# Mutating a minibinder against a MoaD/ThiS family protein

The surface this minibinder covers is a patch of largely hydrophobic beta strands, bordered by loops that carry charged side chains and several glycines. It belongs to a MoaD/ThiS family protein from Nitrospirota. The structures and outcomes described here are all computed, with no binding measurements behind them.

Target sequence: MSFICGKGNGNPMVTITLMGQLQTTDGERDLACEISEPISVRQLIQRQGECLRAVLDLMRQKKLLVTVNKRIASEDTRIQDGDAIKLVAHDGMGGSGLAPTL

Starting binder: SRELLPLVFYILKDYPDLLREAKRELRRAGSERSLLRIMLRFIRKGRRREIRAGPSPSAQQIIEEASMLEEVAENELRELN

A model of the two together, with the target as the first chain:
Amino acid sequence: MSFICGKGNGNPMVTITLMGQLQTTDGERDLACEISEPISVRQLIQRQGECLRAVLDLMRQKKLLVTVNKRIASEDTRIQDGDAIKLVAHDGMGGSGLAPTL
Amino acid sequence: SRELLPLVFYILKDYPDLLREAKRELRRAGSERSLLRIMLRFIRKGRRREIRAGPSPSAQQIIEEASMLEEVAENELRELN
């Protein structure tokens, strides 16, 4: 069963692409989502409820890279009509392993 | 930017030689431009290693993530000037 989160009835829309192993609960990797007011990436993910529960968990663990329109973004980034959001999980290994002088 | 580093290292996770070399060069980066250029070089090296390793679901996922990250890093570099 496919899950479609947007309606496409003239309201502002954004897209979410889940990268790598990330999927919705229905196994989908691309979502079109209606937004009726300015919201953040975090709020958009929360609004998808169970559909993106695993993604929300990763975001809270700081294991999620967020990009908007091919640029670095964050969970607090405000989104607008036409934005393309890509989400990719990582295992938390990162720049903290570099020497403190960096 | 440094926010990309966790994914760069993730792309290289199966190639300890590349990971060690990348960490060494990134430690010596003196500017954001240099940091991004080093990231791009290693993203491309990691992608090439996955292609050379042959087709598998995990290799394809890494290749896709590397391709996305390359585009993001290129945009970041372009914005510096």
């Amino acid at each position: 069963m496919s899950f479609i989160c947007g309606k496409g009835n003239g309201n502002p829309m954004v897209t979410i692409t889940l990268m790598g192993q990330l999927q919705t609960t229905d196994g989908e990797r691309d979502l079109a989502c209606e937004i009726s007011e300015p919201i953040s990436v975090r709020q958009l993910i929360q609004r998808q409820g169970e559909c993106l529960r695993a993604v929300l968990d990763l975001m809270r663990q700081k294991k999620l890279l967020v990009t908007v329109n091919k640029r670095i973004a964050s969970e607090d980034t405000r989104i607008q009509d036409g934005d393309a959001i890509k989400l990719v999980a990582h295992d938390g290994m990162g720049g903290s392993g570099l020497a403190p002088t960096l | 930017s440094r926010e990309l580093l966790p994914l760069v290292f993730y792309i290289l996770k199966d190639y300890p030689d590349l990971l060690r070399e990348a960490k060494r060069e990134l430690r010596r980066a003196g500017s954001e431009r240099s940091l991004l250029r080093i990231m791009l070089r290693f993203i491309r090296k990691g992608r090439r290693r996955e292609i050379r390793a042959g087709p598998s679901p995990s290799a394809q996922q890494i290749i896709e993530e590397a391709s996305m990250l390359e585009e993001v890093a290129e945009n970041e570099l372009r914005e510096l000037n």

The 81-residue binder meets the target mainly through two helices. Helix 1 lies against target L65, I72 and H90, while helix 4 runs from target G20 and Q21 across V88 to K70 and R71. Each design is compared with the baseline, the best one so far.

## L4→V

True or false: L4→V boosts predicted affinity? False; it goes down. Valine touches target L65 and I72 just as leucine does, but binder F9 loses target G94. The shorter side chain may seat helix 1 less well, and leucine stays.

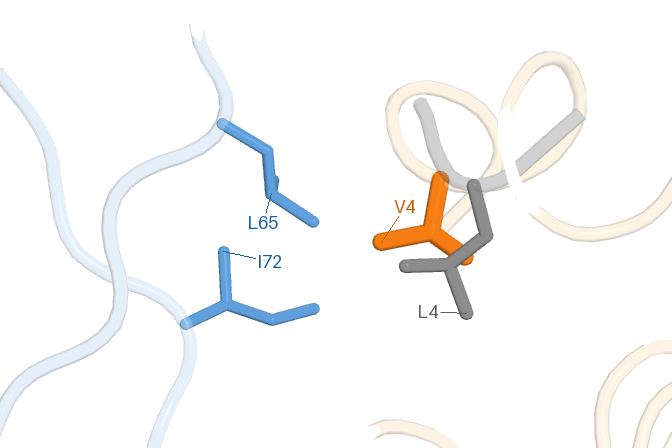
L4→V beside target L65 and I72, with the old side chain gray, the new one orange and target residues blue. Here and below, any dashes link polar atoms that lie close in one sampled model; the text counts only contacts that most of the models share.

## K13→V

Is predicted binding preserved with K13→V? No, it is sharply reduced. Lysine has no lasting target contact, yet the valine design cannot be placed reliably on the target. Valine's low helix propensity might unsettle helix 1.

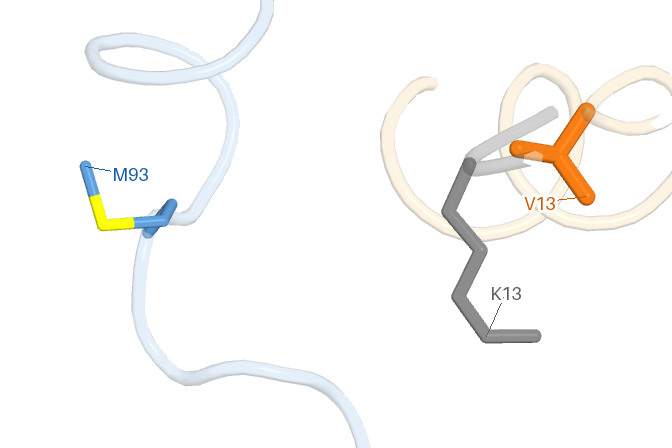
K13→V, shown with target M93.

## L5→I and M68→I

Say we introduce L5→I and M68→I: gain, loss or no real change? A predicted loss. Position 5 gives up its faint target contacts, while I68 keeps methionine's partners, target M19 and V88, and adds K86. The binder shifts, and helix 1 loses contacts with target L65, V88 and H90. Either mutation could be responsible.

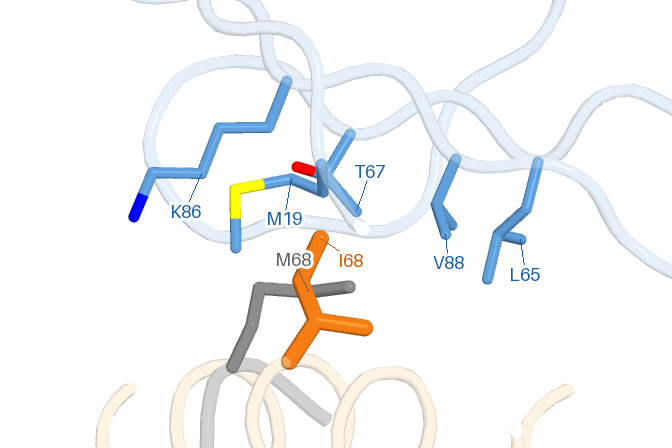
M68→I among target M19, L65, T67, K86 and V88.

## Y10→E

Does Y10→E damage the interface? No, binding is predicted to hold. Tyrosine only grazes target D91, and glutamate puts a like charge near it. New contacts elsewhere, such as binder L7 with target H90, may offset the repulsion. With no gain, tyrosine stays.

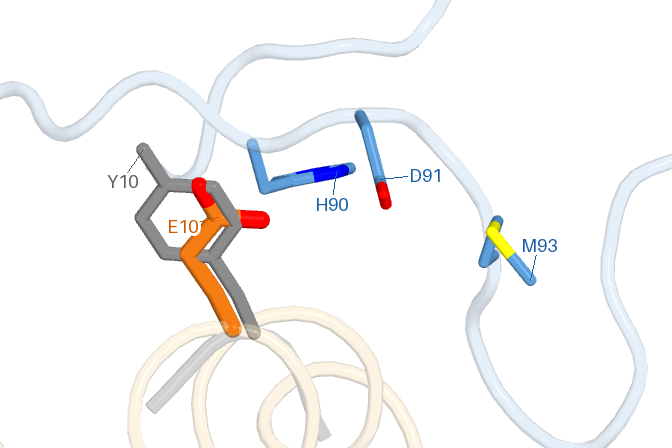
Y10→E with target H90, D91 and M93.

## F9→T and V72→W

True or false: F9→T with V72→W raises predicted affinity? False; it falls steeply. In the baseline, F9 rests on target G94 and L98, and V72 sits against target T67, K70 and R71. The mutant has no dependable binding arrangement. Tryptophan may be too bulky or threonine too small, but the pair cannot tell us which.

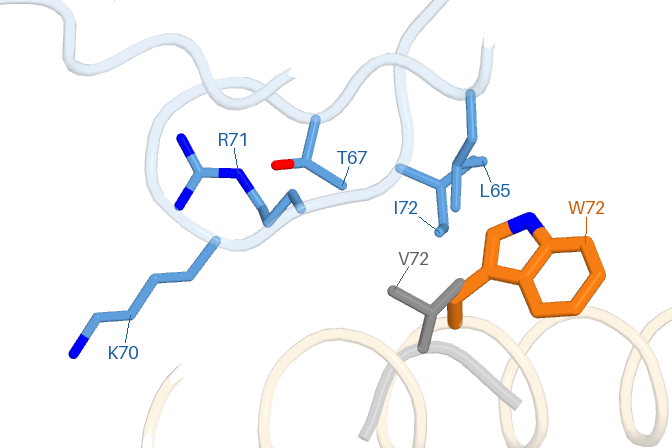
V72→W with target L65, T67, K70, R71 and I72.

## R2→E

Does predicted binding survive R2→E? Yes, essentially intact. Arginine merely brushes target L102 and glutamate makes no persistent contact, which probably explains why reversing the charge matters so little. The baseline stands.

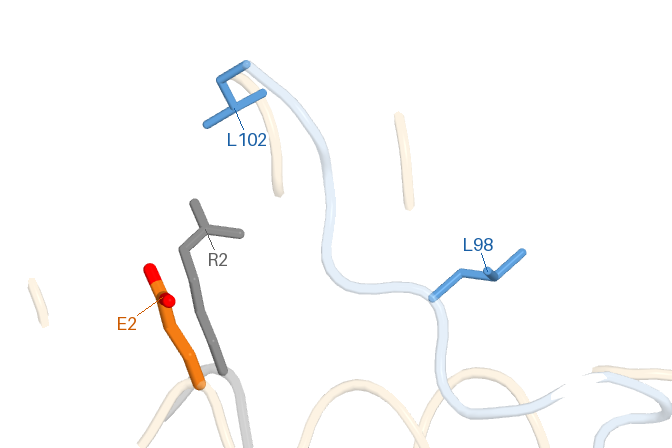
R2→E with target L98 and L102.

## L4→M and P6→T

Suppose we make L4→M and P6→T: gain, loss or neither? A loss in predicted binding. Methionine keeps target I72 but drops L65. Threonine retains proline's contacts with target H90 and G94 and adds a hydrogen bond to the G94 backbone. Meanwhile, binder E3 and E76 both leave target I72, so lost packing may outweigh the new bond.

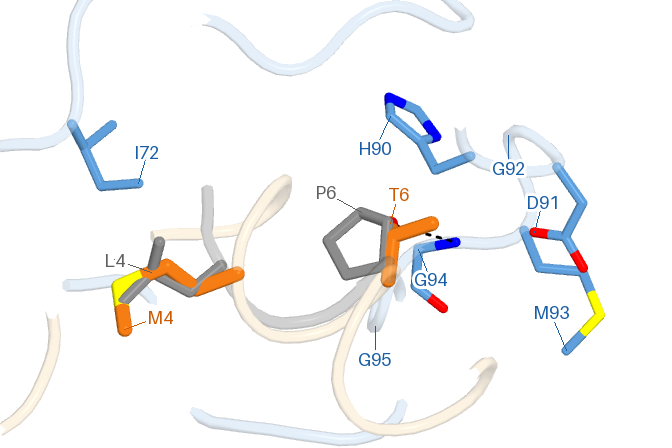
P6→T and L4→M with target I72 and the stretch from H90 to G95.

## L7→P and Q61→N

Do L7→P and Q61→N harm the interface? No, predicted binding benefits greatly, and this design becomes the baseline. Leucine touches target L65 and V88, whereas proline touches L65 and H90. The shorter asparagine keeps target G20 but no longer lies against Q21.

These contacts do not explain so large a gain, and neither mutation can take the credit alone. Proline often disrupts helices, though it tends to be better tolerated near their start.

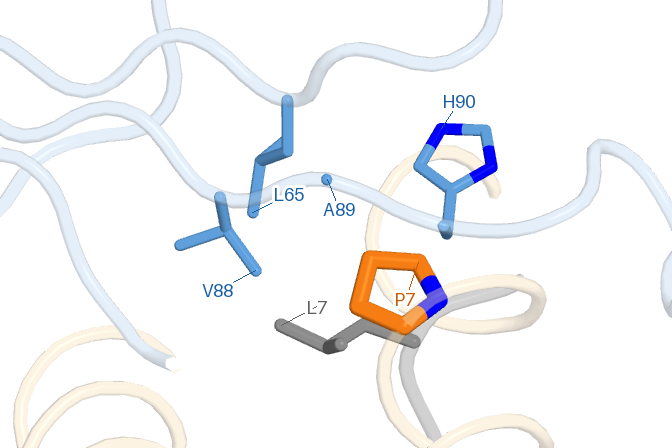
L7→P with target L65, V88, A89 and H90.

## L4→F and F9→I

True or false: L4→F with F9→I strengthens predicted binding? False; it is far weaker. Position 4 still meets target I72, while position 9 trades target G94 for L98. Over on helix 4, M68 loses target V88, which suggests that reshaping helix 1 can disturb packing across the interface.

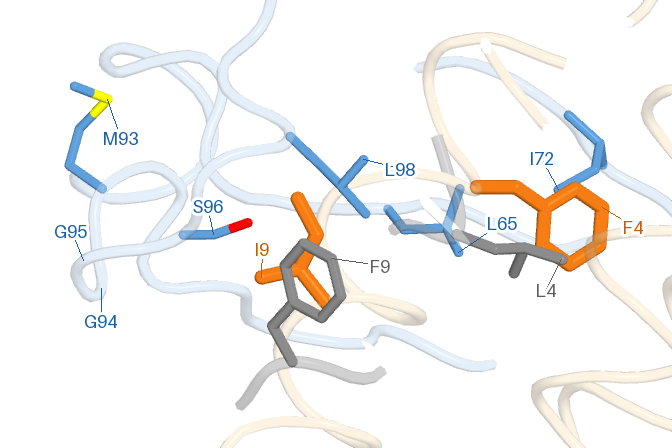
F9→I and L4→F with target L65, I72, G94, L98 and neighbors.

## E32→Y and E76→Y

Is predicted binding preserved with E32→Y and E76→Y? No, it drops a long way. The binder sits differently, with position 76 leaving target I72 for M93 and G94. Position 32 swaps a glancing contact with target L102 for equally faint ones with M93, G94 and L98. The aromatic rings may favor a poorer arrangement, and neither is kept.

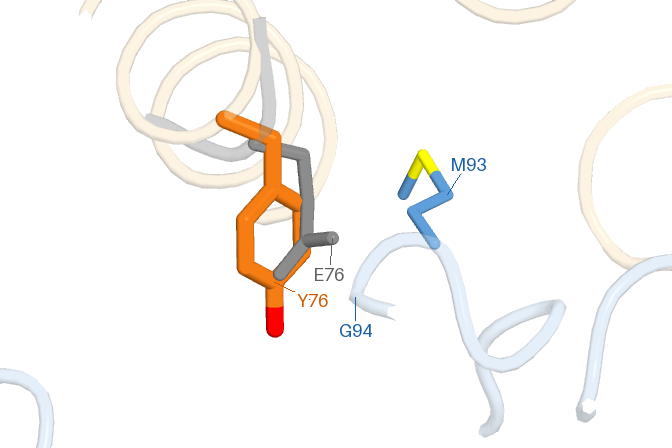
E76→Y with target M93 and G94, the old binder overlaid on the new pose.

## P7→E

Say we put in P7→E: gain, loss or no real change? A predicted gain, giving a new baseline that also keeps N61. Glutamate still lies against target L65, and it hydrogen bonds to target H90, which proline only touches. Its nonpolar stem and polar tip seem suited to this mixed site.

The binder also shifts. Its Y10 bonds to the backbone of target D91, and its P57 and Q60 reach target Q21 and G20, although its E64 loses a salt bridge to target R29.

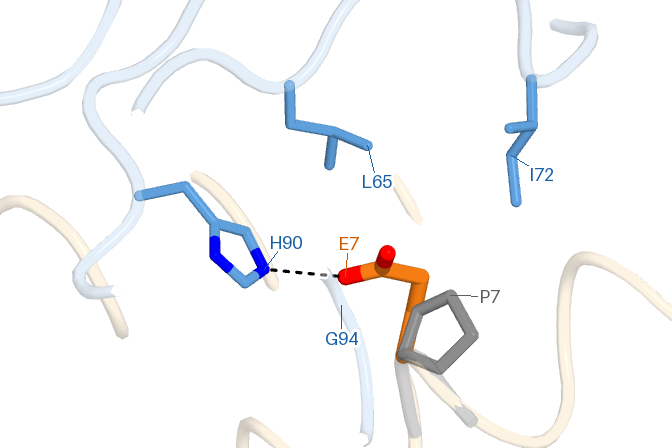
P7→E with target L65, I72, H90 and G94, the old binder overlaid on the new pose.

## E7→F and Q60→R

Would E7→F with Q60→R damage the interface? Yes, predicted binding suffers badly. Phenylalanine spreads over target K63 to L65 and V88 to H90 but cannot make glutamate's hydrogen bond. Arginine loses glutamine's contact with target G20. The binder moves, and its Y10 and N61 lose their bonds to the target backbone at D91 and Q21. Broader packing apparently fails to cover these losses, though either mutation may be the cause.

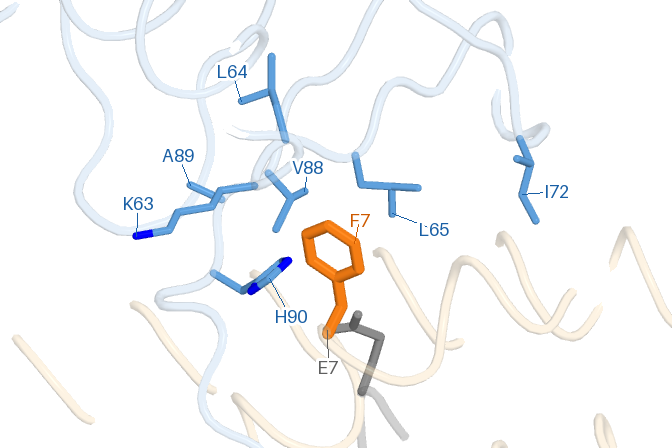
E7→F with target K63, L64, L65, I72, V88, A89 and H90.

## E64→D

True or false: E64→D lifts predicted affinity? False; it stays level. Both acids touch target M19 and G20 and hydrogen bond to the G20 backbone, so the shorter one appears to reach far enough. The baseline keeps glutamate.

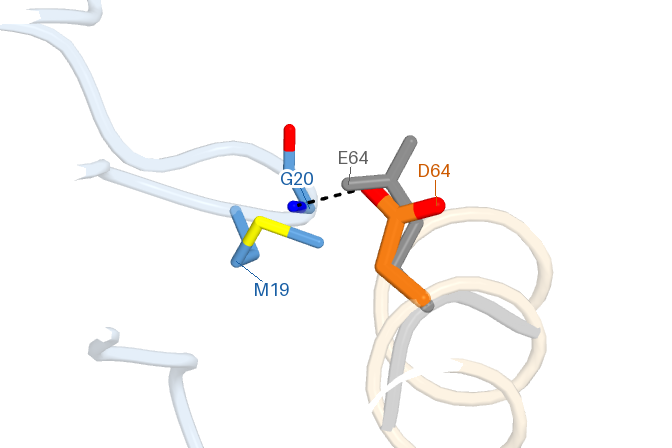
E64→D beside target M19 and G20.

## E3→V and P57→Y

Is predicted binding maintained with E3→V and P57→Y? Yes, essentially. Valine takes over glutamate's contact with target I72, suggesting that it needs no charge. Tyrosine only skims target Q21, where proline sits more firmly. Neither mutation is carried forward.

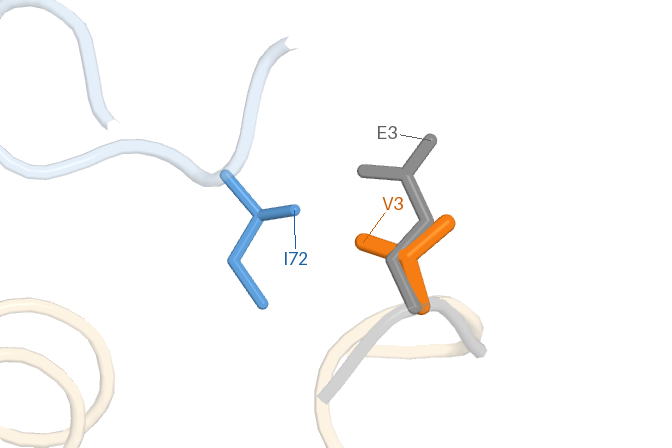
E3→V beside target I72.

## R52→K

Suppose we make R52→K: gain, loss or neither? No real change is predicted. This helix 3 position keeps its positive charge, and neither side chain engages the target consistently. Arginine stays.

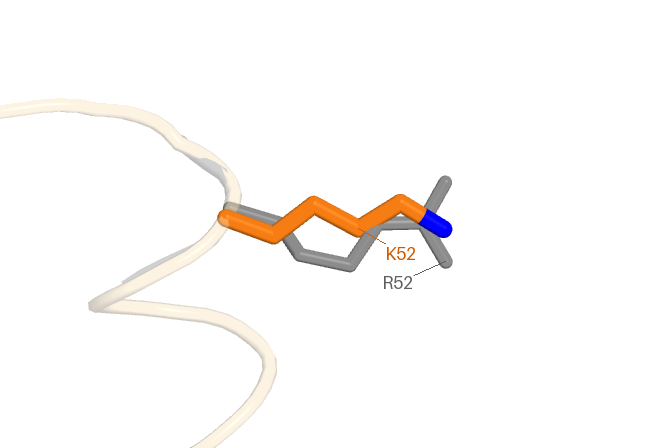
R52→K, with no target residue near enough to draw.

## L5→V

Does L5→V hurt the interface? Yes, binding is expected to suffer. In this baseline, leucine reaches target L102, and valine seems too short to do so. Binder F9 also loses L102, and binder V72 loses target I72.

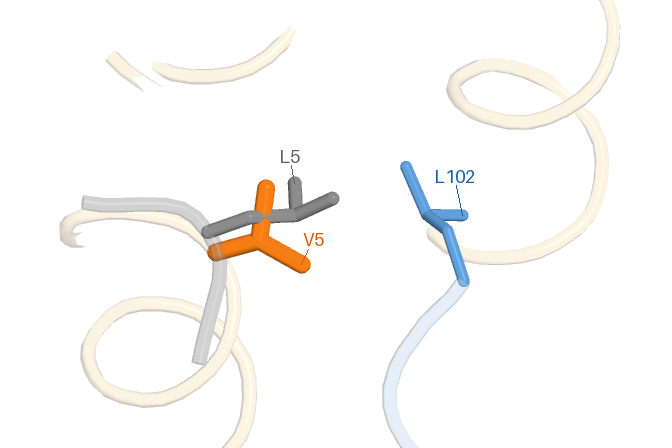
L5→V with target L102.

## A59→R and E65→M

True or false: A59→R with E65→M improves predicted affinity? False; it is about the same, and the baseline stands. Position 59 stays off the target. Methionine keeps glutamate's contacts with target L65 and V88 and adds H90. Changes elsewhere may cancel out: binder N61 switches its hydrogen bond from the backbone of target Q21 to that of A89, and binder E64 regains target R29, while binder F9 and Q60 lose contacts.

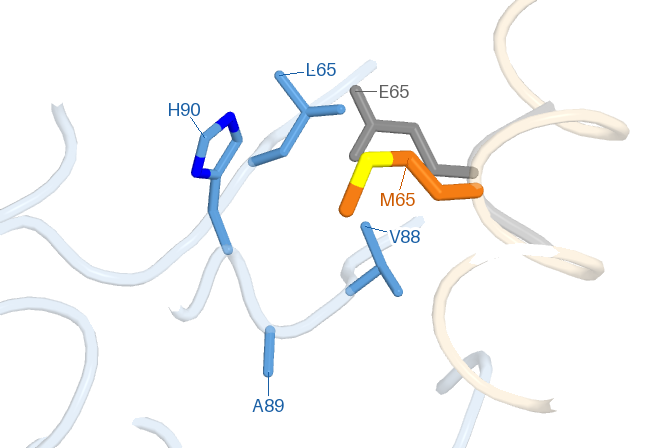
E65→M with target L65, V88, A89 and H90.

## What this target wants from a binder

The best design overall carries L7→E and Q61→N relative to the start. Its predicted binding is far better, and its interface is modelled with confidence.

Final binder: SRELLPEVFYILKDYPDLLREAKRELRRAGSERSLLRIMLRFIRKGRRREIRAGPSPSAQNIIEEASMLEEVAENELRELN

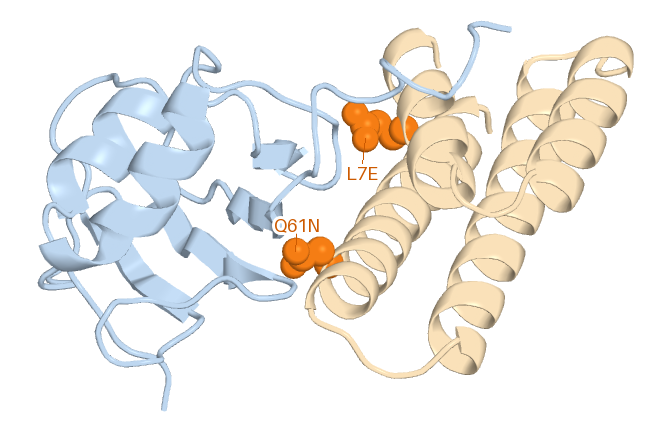
The final complex, with the target pale blue, the binder pale orange and the side chains from L7→E and Q61→N as orange spheres.

On binder helix 1, the predictions favor glutamate at position 7, lying against target L65 and bonding to H90. They also prefer leucine to valine at positions 4 and 5, which meet target I72 and L102.

On helix 4, the favored design sets hydrophobic M68 against target M19 and V88, and compact V72 against target K70 to I72. Binder N61 and an acid of either length at position 64 bond to the target backbone at Q21 and G20, though N61's own contribution is never isolated. Binder E71 and E79, neither of them varied, form salt bridges with target K86 and R71.

Binder positions 2, 3, 10, 52, 57, 59 and 65 tolerate the mutations tried, in the baselines where they appear. The predictions argue against valine at position 13, despite the lack of a steady contact there. They also suggest caution with aromatics at positions 4, 7, 32, 72 and 76, although each is seen only as part of a double mutation. Broadly, they favor moderately sized hydrophobic side chains and well-placed hydrogen bonds over added bulk.